# Nanobody substitutions against a DUF6081 family protein

Target, a DUF6081 family protein from Bacillales: MNGSISFEISIRARTENTVPDDLYDGFVSLNLLDFSTGAALDFFAGNEKYASVYGILPFPGVEVPDSGQTKYFCIFTEEIDFKKREFNTYKIIYHRGKDEVVFLVNGKEVRKEANVPLKFNSFTVALGLMTEKDLSPEGSTSLHGQGIIGEWSPITITINE

Starting nanobody, numbered sequentially along the chain: QVQLQESGGGLVQAGGSLRLSCAASGSVGIIIFQGWYRQAPGKQRELLASILILDITGYADSVKDRFTISRDNAKNTVYLQINSLKPEDTAVYYCNSLAPKDKDGLVEYWGQGTQVTVSS

Co-folded model of the target and the binder:
């Protein structure tokens, strides 16, 4: 069975009192998670850039293989084909039989990874936002009036078996 | 460079409660994962509770109804509330944080640990 599943959503993120080109100073997200395997696929959408993410994170109860690569996080920050401070359409396609993930922004493929070490038995879909940036000796800058407004369309999930 | 310091451990009677704290200091970029682990003598370190960047939490089945993880970002502190303690919960409790390293990879930060001892 070489099925696929895709998740598509439009997101607009607008921050206040942030560094505009620092994604970690504020973003809105689409997150696809499997708590039984630790697998994660994400888009982080900021004011002026976005990131595509895949990883394996520790979750309680997950048996992680005995290797030096039991935790993994891979993030690519991009501005290509991105409409700054406006709605952009984000799509993640997971191809089960190929262990392949495809990331699309506004209908264009921006990243494709083959033979990824991710396995999804199920998908938990989470929508989130964040504007807290830093731990520093002076504390968090989020207490200084930093803010974010996130807007999401309905999500479209397509299953092709 | 980030430094993590646990506190709140100690000796407690069975059925009692403790609140563990993990205070972070130093300069850290984004934190994508924070977790509480424990290790009893002769046993493997066990992940008990996790909290992700978007406050998504998870718990080991053995502690799911008794332990609660929470975070106060204004204080750079992660908490573990541990209730209805049993002698089997006796262990050193460690906090852990994961941050991205460049495009791929992780940096791990660990605290020194705090002893929890539960008597009958």
């Amino acid at each position: 069975m070489n099925g696929s599943i895709s998740f598509e959503i439009s997101i607009r993120a607008r921050t206040e009192n942030t560094v505009p080109d620092d994604l970690y100073d504020g973003f809105v997200s689409l997150n696809l998670l499997d708590f039984s395997t630790g697998a994660a696929l994400d888009f982080f959408a900021g004011n002026e850039k976005y990131a595509s993410v895949y990883g394996i994170l520790p979750f309680p109860g997950v048996e992680v293989p005995d290797s030096g690569q039991t935790k993994y996080f891979c993030i690519f920050t991009e501005e290509i084909d991105f409409k700054k401070r406006e709605f952009n359409t984000y799509k993640i396609i997971y191809h089960r039989g190929k262990d392949e993930v495809v990331f699309l922004v506004n209908g264009k493929e921006v990243r494709k990874e083959a033979n990824v070490p991710l396995k999804f038995n199920s998908f938990t879909v989470a929508l989130g936002l964040m504007t807290e940036k830093d731990l520093s000796p002076e504390g968090s800058t989020s207490l200084h009036g930093q803010g974010i407004i996130g807007e999401w369309s309905p999500i479209t999930i397509t299953i092709n078996e | 460079q980030v430094q993590l310091q646990e506190s709140g451990g100690g000796l407690v009677q069975a059925g009692g409660s403790l609140r563990l704290s993990c205070a972070a200091s130093g300069s850290v970029g984004i934190i994508i994962f924070q977790g509480w682990y424990r290790q009893a003598p002769g046993k493997q370190r066990e992940l008990l509770a996790s909290i992700l960047i978007l406050d998504i939490t998870g718990y080991a089945d053995s502690v799911k109804d008794r332990f609660t993880i929470s975070r106060d970002n204004a204080k750079n502190t992660v908490y573990l509330q541990i209730n209805s303690l049993k002698p089997e919960d006796t262990a050193v409790y460690y906090c852990n944080s994961l941050a991205p390293k460049d495009k791929d990879g992780l940096v791990e930060y660990w605290g020194q640990g705090t002893q929890v001892t539960v008597s009958s």

All structures and binding effects here are computational predictions, with no experimental measurements behind them.

## CDR3, CDR2 and the target's strands

Problem: Is P100F in the binder's CDR3 expected to be affinity-enhancing or affinity-reducing?

Solution: It is expected to be neither, so the starting design remains the parent sequence. Proline only grazes target Y24, whereas phenylalanine rests against target Y24, F44 and I75. However, the binder shifts and its I53 leaves target F27 and M130, which may cancel the gain.

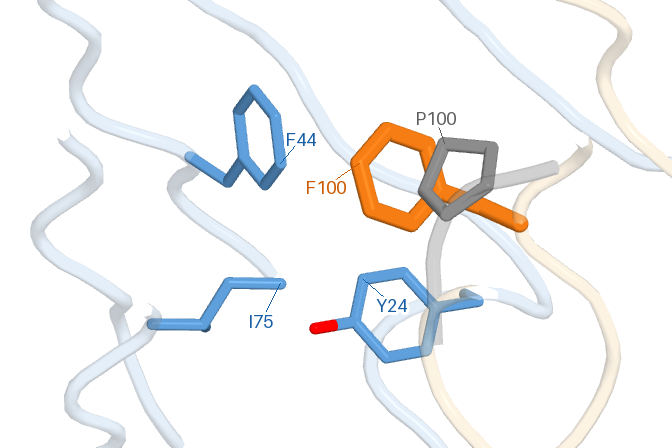
P100F near target Y24, F44 and I75 (blue), with the old side chain gray, the new one orange and the old binder laid onto the new pose. Only one of the repeated predictions is pictured each time, with dashes for its possible hydrogen bonds; a bond that most other predictions lack is treated as absent in the text.

Problem: Relative to the parent sequence, would L54V in CDR2 be expected to raise or lower binding?

Solution: Raise it, most likely, and this mutant becomes the parent sequence. Leucine touches target G128 and L129, while valine touches target F27 and G128. Binder I56 also gains target N31 and L33, suggesting that the shorter side chain lets CDR2 settle against the strands.

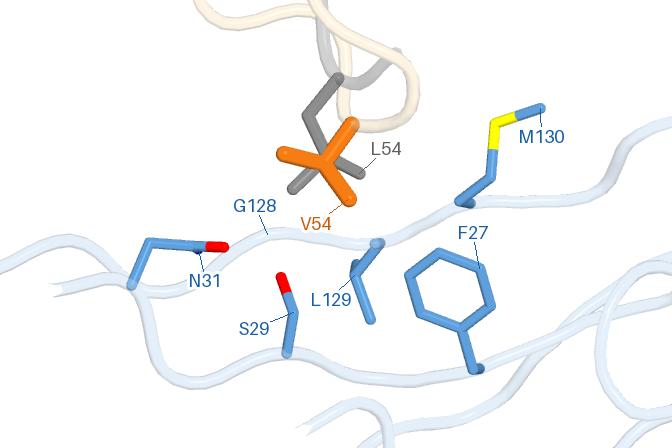
L54V beside target F27, G128 and L129.

Problem: What happens to binding if we go with I53Q in CDR2 and E108Y in CDR3?

Solution: Predicted binding gets much weaker, and neither is kept. Glutamine retains isoleucine's contacts with target F27 and M130, but puts a polar amide against nonpolar groups. Binder position 108 trades a hydrogen bond to target Q69 for contact with target P58, and the pose moves. Either substitution could be responsible.

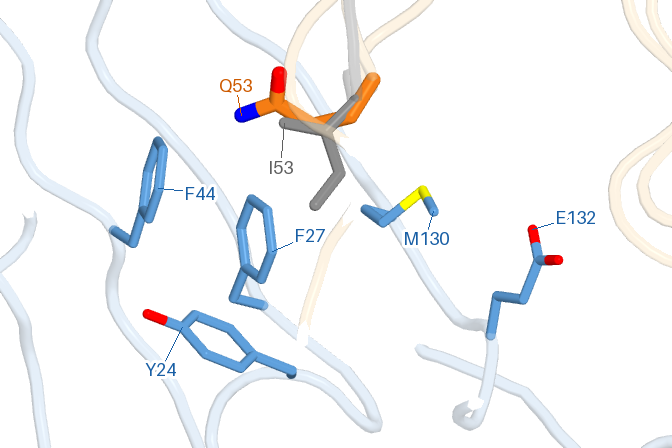
I53Q beside target F27 and M130.

Problem: Does V54K in CDR2 undermine what the parent sequence already does well?

Solution: Yes, it is predicted to undermine binding severely, so valine stays. Lysine keeps target G128 but loses target F27, and binder I56 parts from target N31. A long, charged side chain probably fits poorly in this tight, largely nonpolar spot.

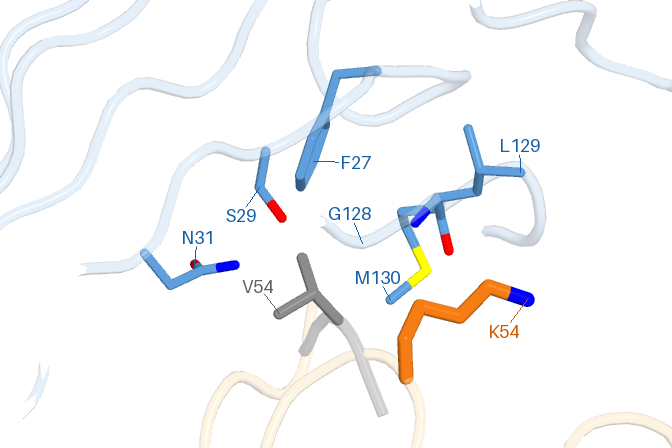
V54K beside target F27, N31 and G128.

Problem: Is I56L in CDR2, together with D104L in CDR3, expected to enhance or reduce affinity?

Solution: The pair is expected to do neither, and the parent sequence stands. Binder position 56 exchanges target N31, L33 and F35 for A126, while position 104 exchanges target C74 for Y72 and F73. The packing seems to be redistributed without net benefit.

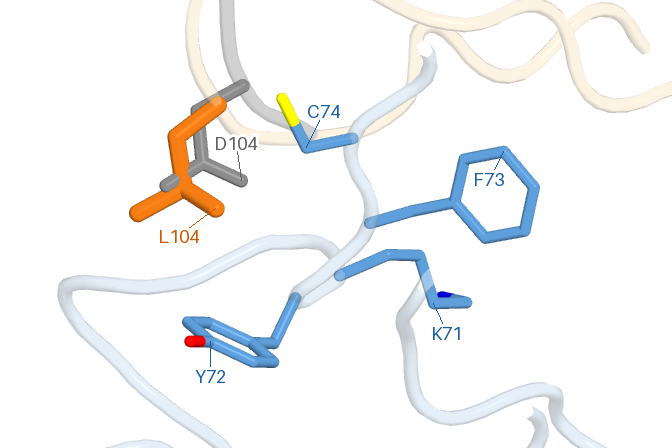
D104L beside target Y72, F73 and C74.

Problem: Would V54L in CDR2 plus G105V in CDR3 be expected to raise or lower binding relative to the parent sequence?

Solution: Lower it, most likely by a lot, so both are dropped. Restoring leucine again costs binder I56 its contacts with target N31 and L33. Binder G105 forms a backbone-to-backbone hydrogen bond with target F73, whereas valine merely brushes target T70 and F73. Glycine's flexibility may permit that bond, though G105V is not tested against the parent sequence alone.

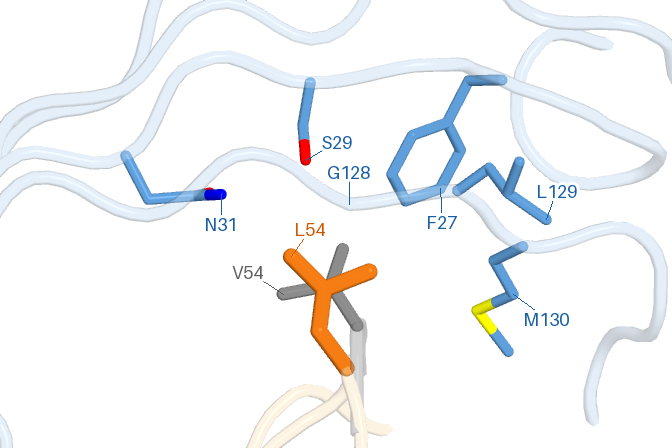
V54L beside target N31, G128 and L129.

## The target's L57–P60 loop and nearby strands

Problem: What happens to binding with F33H in CDR1 and D102E in CDR3?

Solution: It is predicted to improve, and both enter the parent sequence. Histidine keeps phenylalanine's contacts with target L57 and P58, gives up target F59, and hydrogen-bonds to the backbone of target P58. Binder S50 gains a bond to that backbone too. Position 102 has no lasting target contact in either form, so histidine is the likelier contributor, although the pair is never separated.

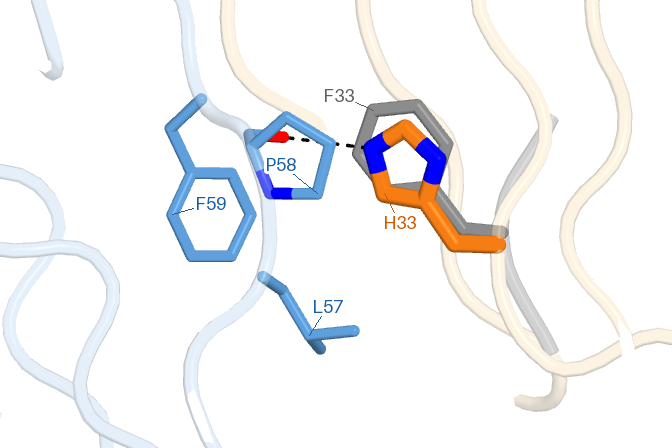
F33H beside target L57, P58 and F59.

Problem: Do G58A in CDR2 and K101R in CDR3 undermine what the parent sequence does well?

Solution: No, they are predicted to build on it, and both are carried forward. Glycine only skims target P60, while alanine's methyl group meets target F35, and binder L52 gains contact with target L57. Neither lysine nor arginine at 101 holds a target contact. Filling a small nonpolar gap is a plausible explanation, but an indirect effect of arginine remains possible.

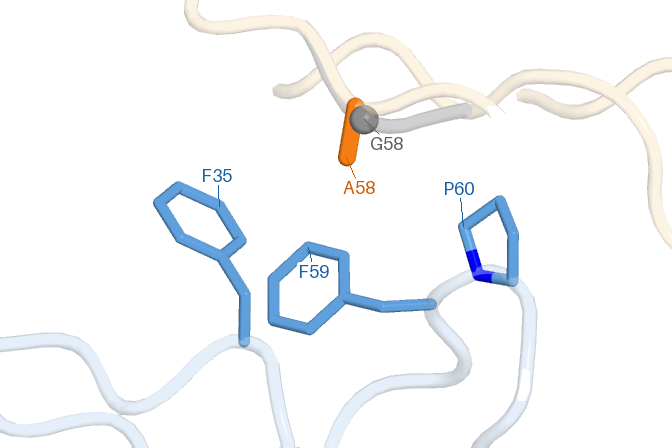
G58A beside target F35, F59 and P60.

Problem: Are V54F and I56Y, both in CDR2, expected to be affinity-enhancing or affinity-reducing?

Solution: They are expected to be strongly reducing and are not kept. Position 54 loses target F27, and position 56 keeps target F35 but loses N31 and L33. Binder L52 also separates from target L33 and L57. Two aromatic rings may be too bulky for CDR2 to lie close to the strands.

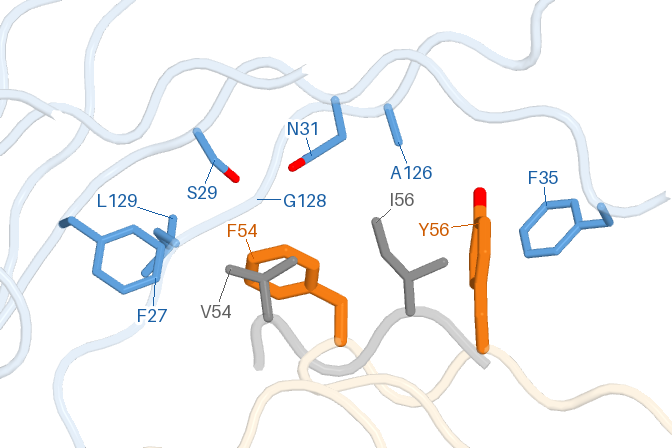
V54F and I56Y beside target F27, N31, F35 and G128.

Problem: Relative to the parent sequence, would S27T in CDR1 and L98P in CDR3 be expected to raise or lower binding?

Solution: Lower it, most likely, so the mutant is set aside. Binder position 27 makes no stable target contact either way. Leucine 98 lies against target P58, and proline loses that contact while restricting the backbone, making it the more probable cause.

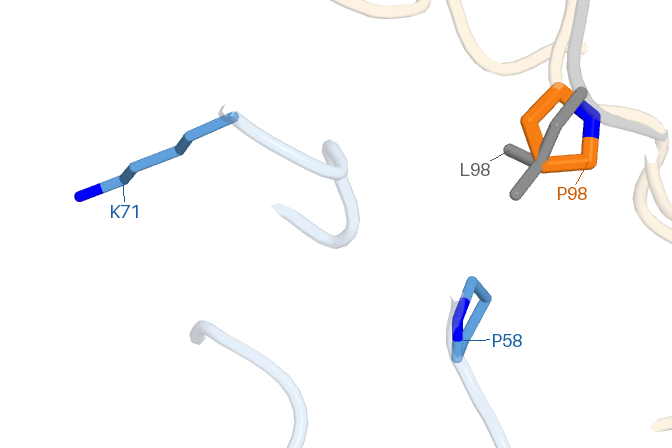
L98P near target P58 and K71.

## The target's aromatic surface and its edges

Problem: What happens to binding if we choose I30G in CDR1 and E108D in CDR3?

Solution: Nothing really; predicted binding is roughly unchanged, and the parent sequence stays. Glycine gives up most of isoleucine's contact with target Y24. Aspartate forms a salt bridge with target K71, where glutamate has no steady partner in this parent sequence. The loss and gain may offset each other, or both may be minor.

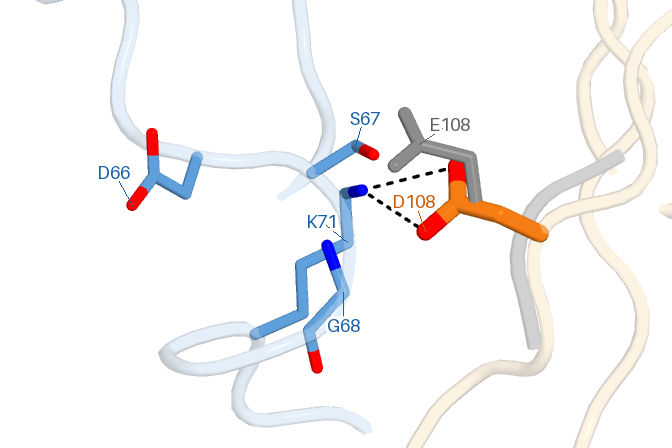
E108D beside target K71.

Problem: Does L106F in CDR3 undermine the parent sequence's hold on the target?

Solution: No, it is predicted to keep pace, and leucine is retained. Phenylalanine preserves the contact with target F73 and adds target L57 and T70, while binder L52 loses target L33. The broader footprint brings no evident advantage.

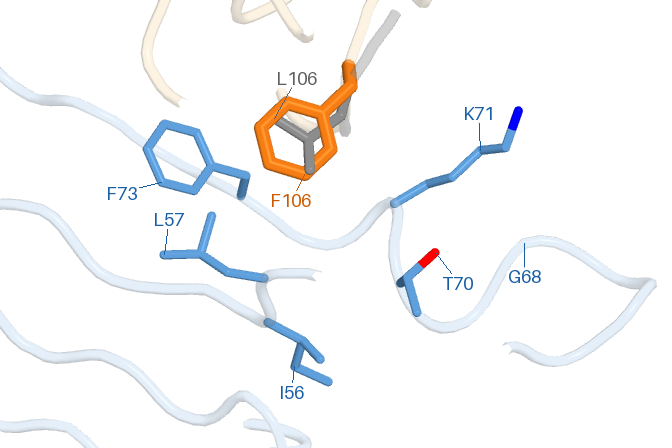
L106F beside target L57, T70 and F73.

Problem: Is I53F in CDR2 expected to enhance or reduce affinity?

Solution: It is expected to reduce it, so isoleucine stays. The ring keeps target F27 and reaches target F44, but binder L52, V54 and I56 lose target L57, F27 and N31, respectively. Extra bulk at 53 appears to unseat its neighbours.

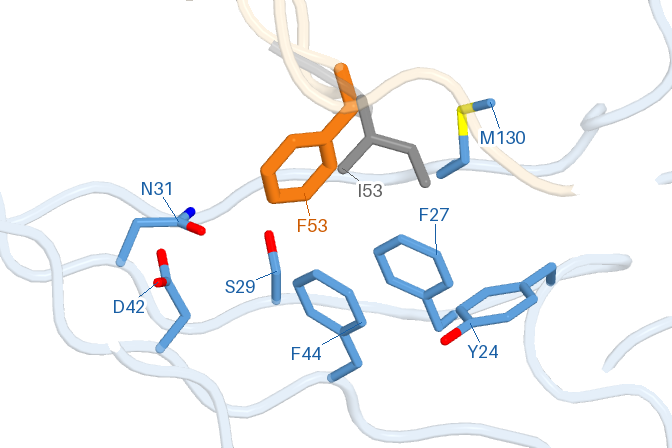
I53F beside target F27, N31 and F44.

Problem: Would Y59F in CDR2 with V107Q in CDR3 be expected to raise or lower binding?

Solution: Neither; binding would likely be unchanged, and the pair is not adopted. Binder residue 59 only grazes target P60, with or without its hydroxyl, and residue 107 has no persistent target contact in either form. Both seem peripheral.

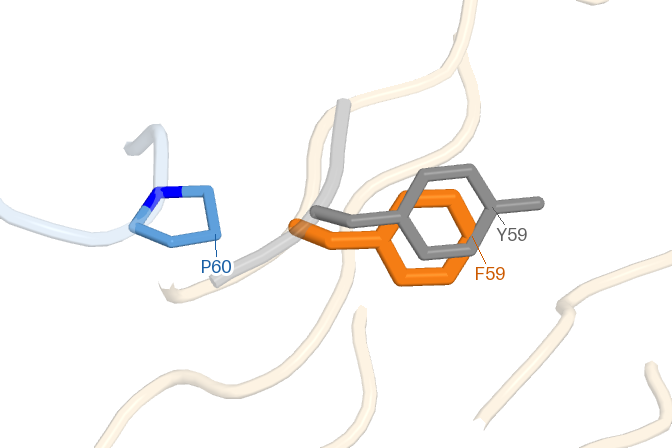
Y59F near target P60.

Problem: What happens to binding with I32F in CDR1 and S50G in CDR2?

Solution: It is predicted to get weaker, and the parent sequence is kept. Phenylalanine extends isoleucine's contact with target F73 to Y24, F44 and I75, while binder P100 loses target I75. Glycine loses serine's hydrogen bond to the target P58 backbone and its contact with target F59. Those losses may outweigh the new packing, or the ring itself may crowd the site.

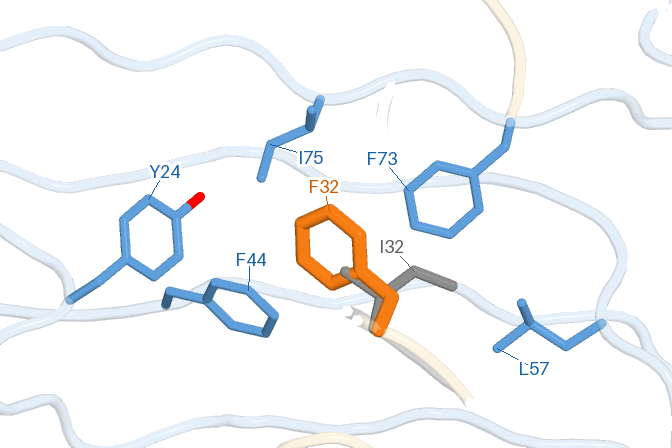
I32F beside target Y24, F44, F73 and I75.

Problem: Do D104P and L106Y in CDR3 undermine what the parent sequence already does well?

Solution: No, the mutant keeps pace in predicted binding, without replacing the parent sequence. Proline sits against target C74, which aspartate only brushes, and tyrosine adds target K71 to leucine's contact with target F73. Binder S50 and L52 lose target F59 and L57, respectively, perhaps balancing these gains.

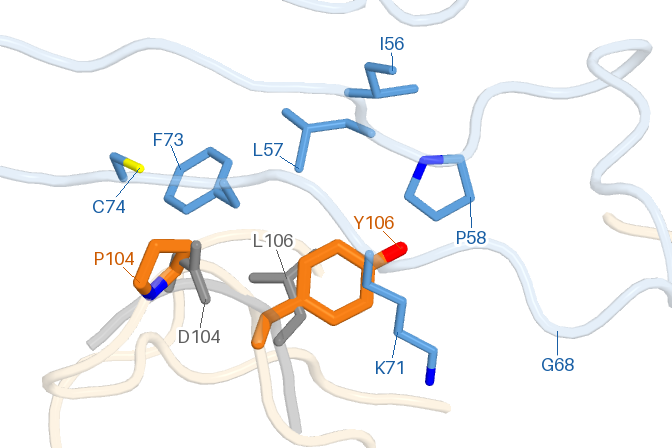
L106Y and D104P beside target K71, F73 and C74.

Problem: Are I56P in CDR2 and P100L in CDR3 expected to be affinity-enhancing or affinity-reducing?

Solution: They are expected to be sharply reducing, and both are discarded. Position 56 loses target N31 and L33, keeping only F35, and position 100 moves from target F73 and I75 to Y24 and F44. The binder repositions, gaining a hydrogen bond from its S27 to target D134 but losing packing at its L52 and I53. Proline may distort CDR2, though either substitution could drive the shift.

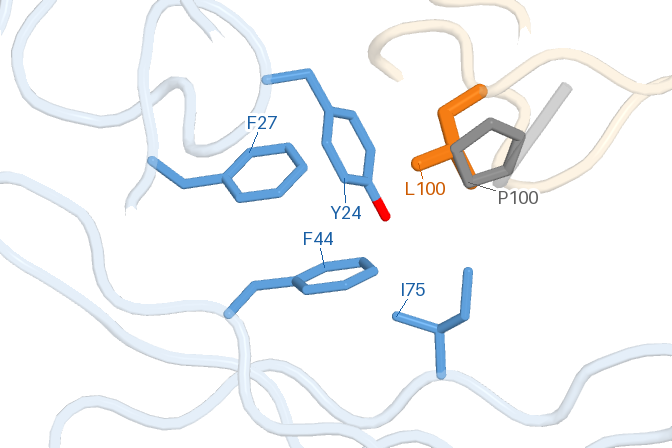
P100L near target Y24, F44 and I75, with the old binder laid onto the new pose.

Problem: Relative to the parent sequence, would I53Y in CDR2 be expected to raise or lower binding?

Solution: Lower it, most likely, so it is not kept. Tyrosine retains target F27, adds target F44 and M130, and hydrogen-bonds to target N31 and D42. Yet binder L52, V54 and I56 lose the same contacts as with I53F. Even new hydrogen bonds apparently cannot repay that disturbance.

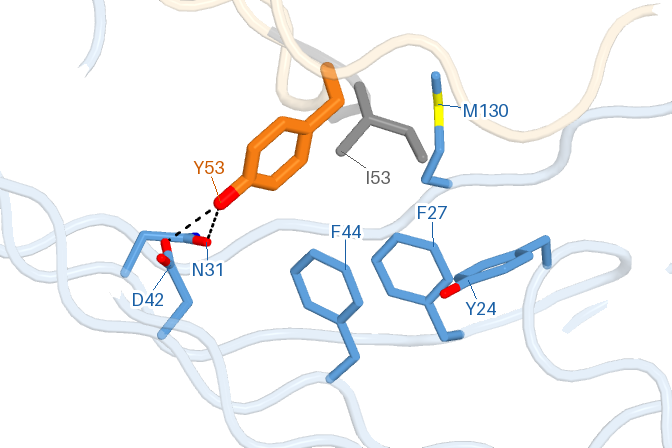
I53Y beside target F27, N31, D42, F44 and M130.

## The whole interface

The best design carries F33H, L54V, G58A, K101R and D102E. It is predicted to bind far better than the starting nanobody, and its interface is modelled with confidence.

Its sequence: QVQLQESGGGLVQAGGSLRLSCAASGSVGIIIHQGWYRQAPGKQRELLASILIVDITAYADSVKDRFTISRDNAKNTVYLQINSLKPEDTAVYYCNSLAPREKDGLVEYWGQGTQVTVSS

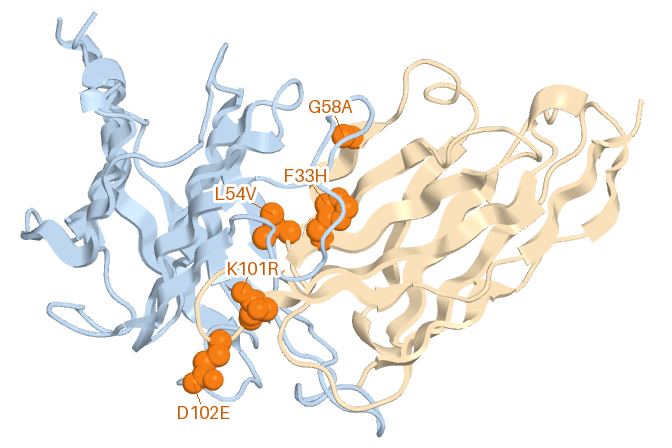
The final complex, with the target pale blue, the binder pale orange and side chains that differ from the start as orange spheres.

The predictions favor a compact, nonpolar CDR2 against the target's strands. Binder L52 meets target L33, L57 and F59; binder I53 and V54 share target F27; and binder I56 spans target N31, L33 and F35. Valine is preferred over leucine or lysine at 54, and alanine at binder position 58 appears to suit the space beside target F35.

Around target P58, they favor hydrogen bonds to the backbone from binder H33 and S50, flanked by nonpolar packing from binder L47 and L98. Target F73 takes nonpolar contacts from binder I32, P100 and L106 and a backbone hydrogen bond from binder G105. Binder positions 104 and 106 tolerate the alternatives tried.

The predictions argue against lysine at binder position 54 and aromatic rings at 53. Less certainly, because these come in pairs, they disfavor glutamine at 53, rings at 54 and 56, proline at 56 or 98, and replacing S50 or G105. Overall, they favor side chains that fit without displacing their neighbours, especially in CDR2.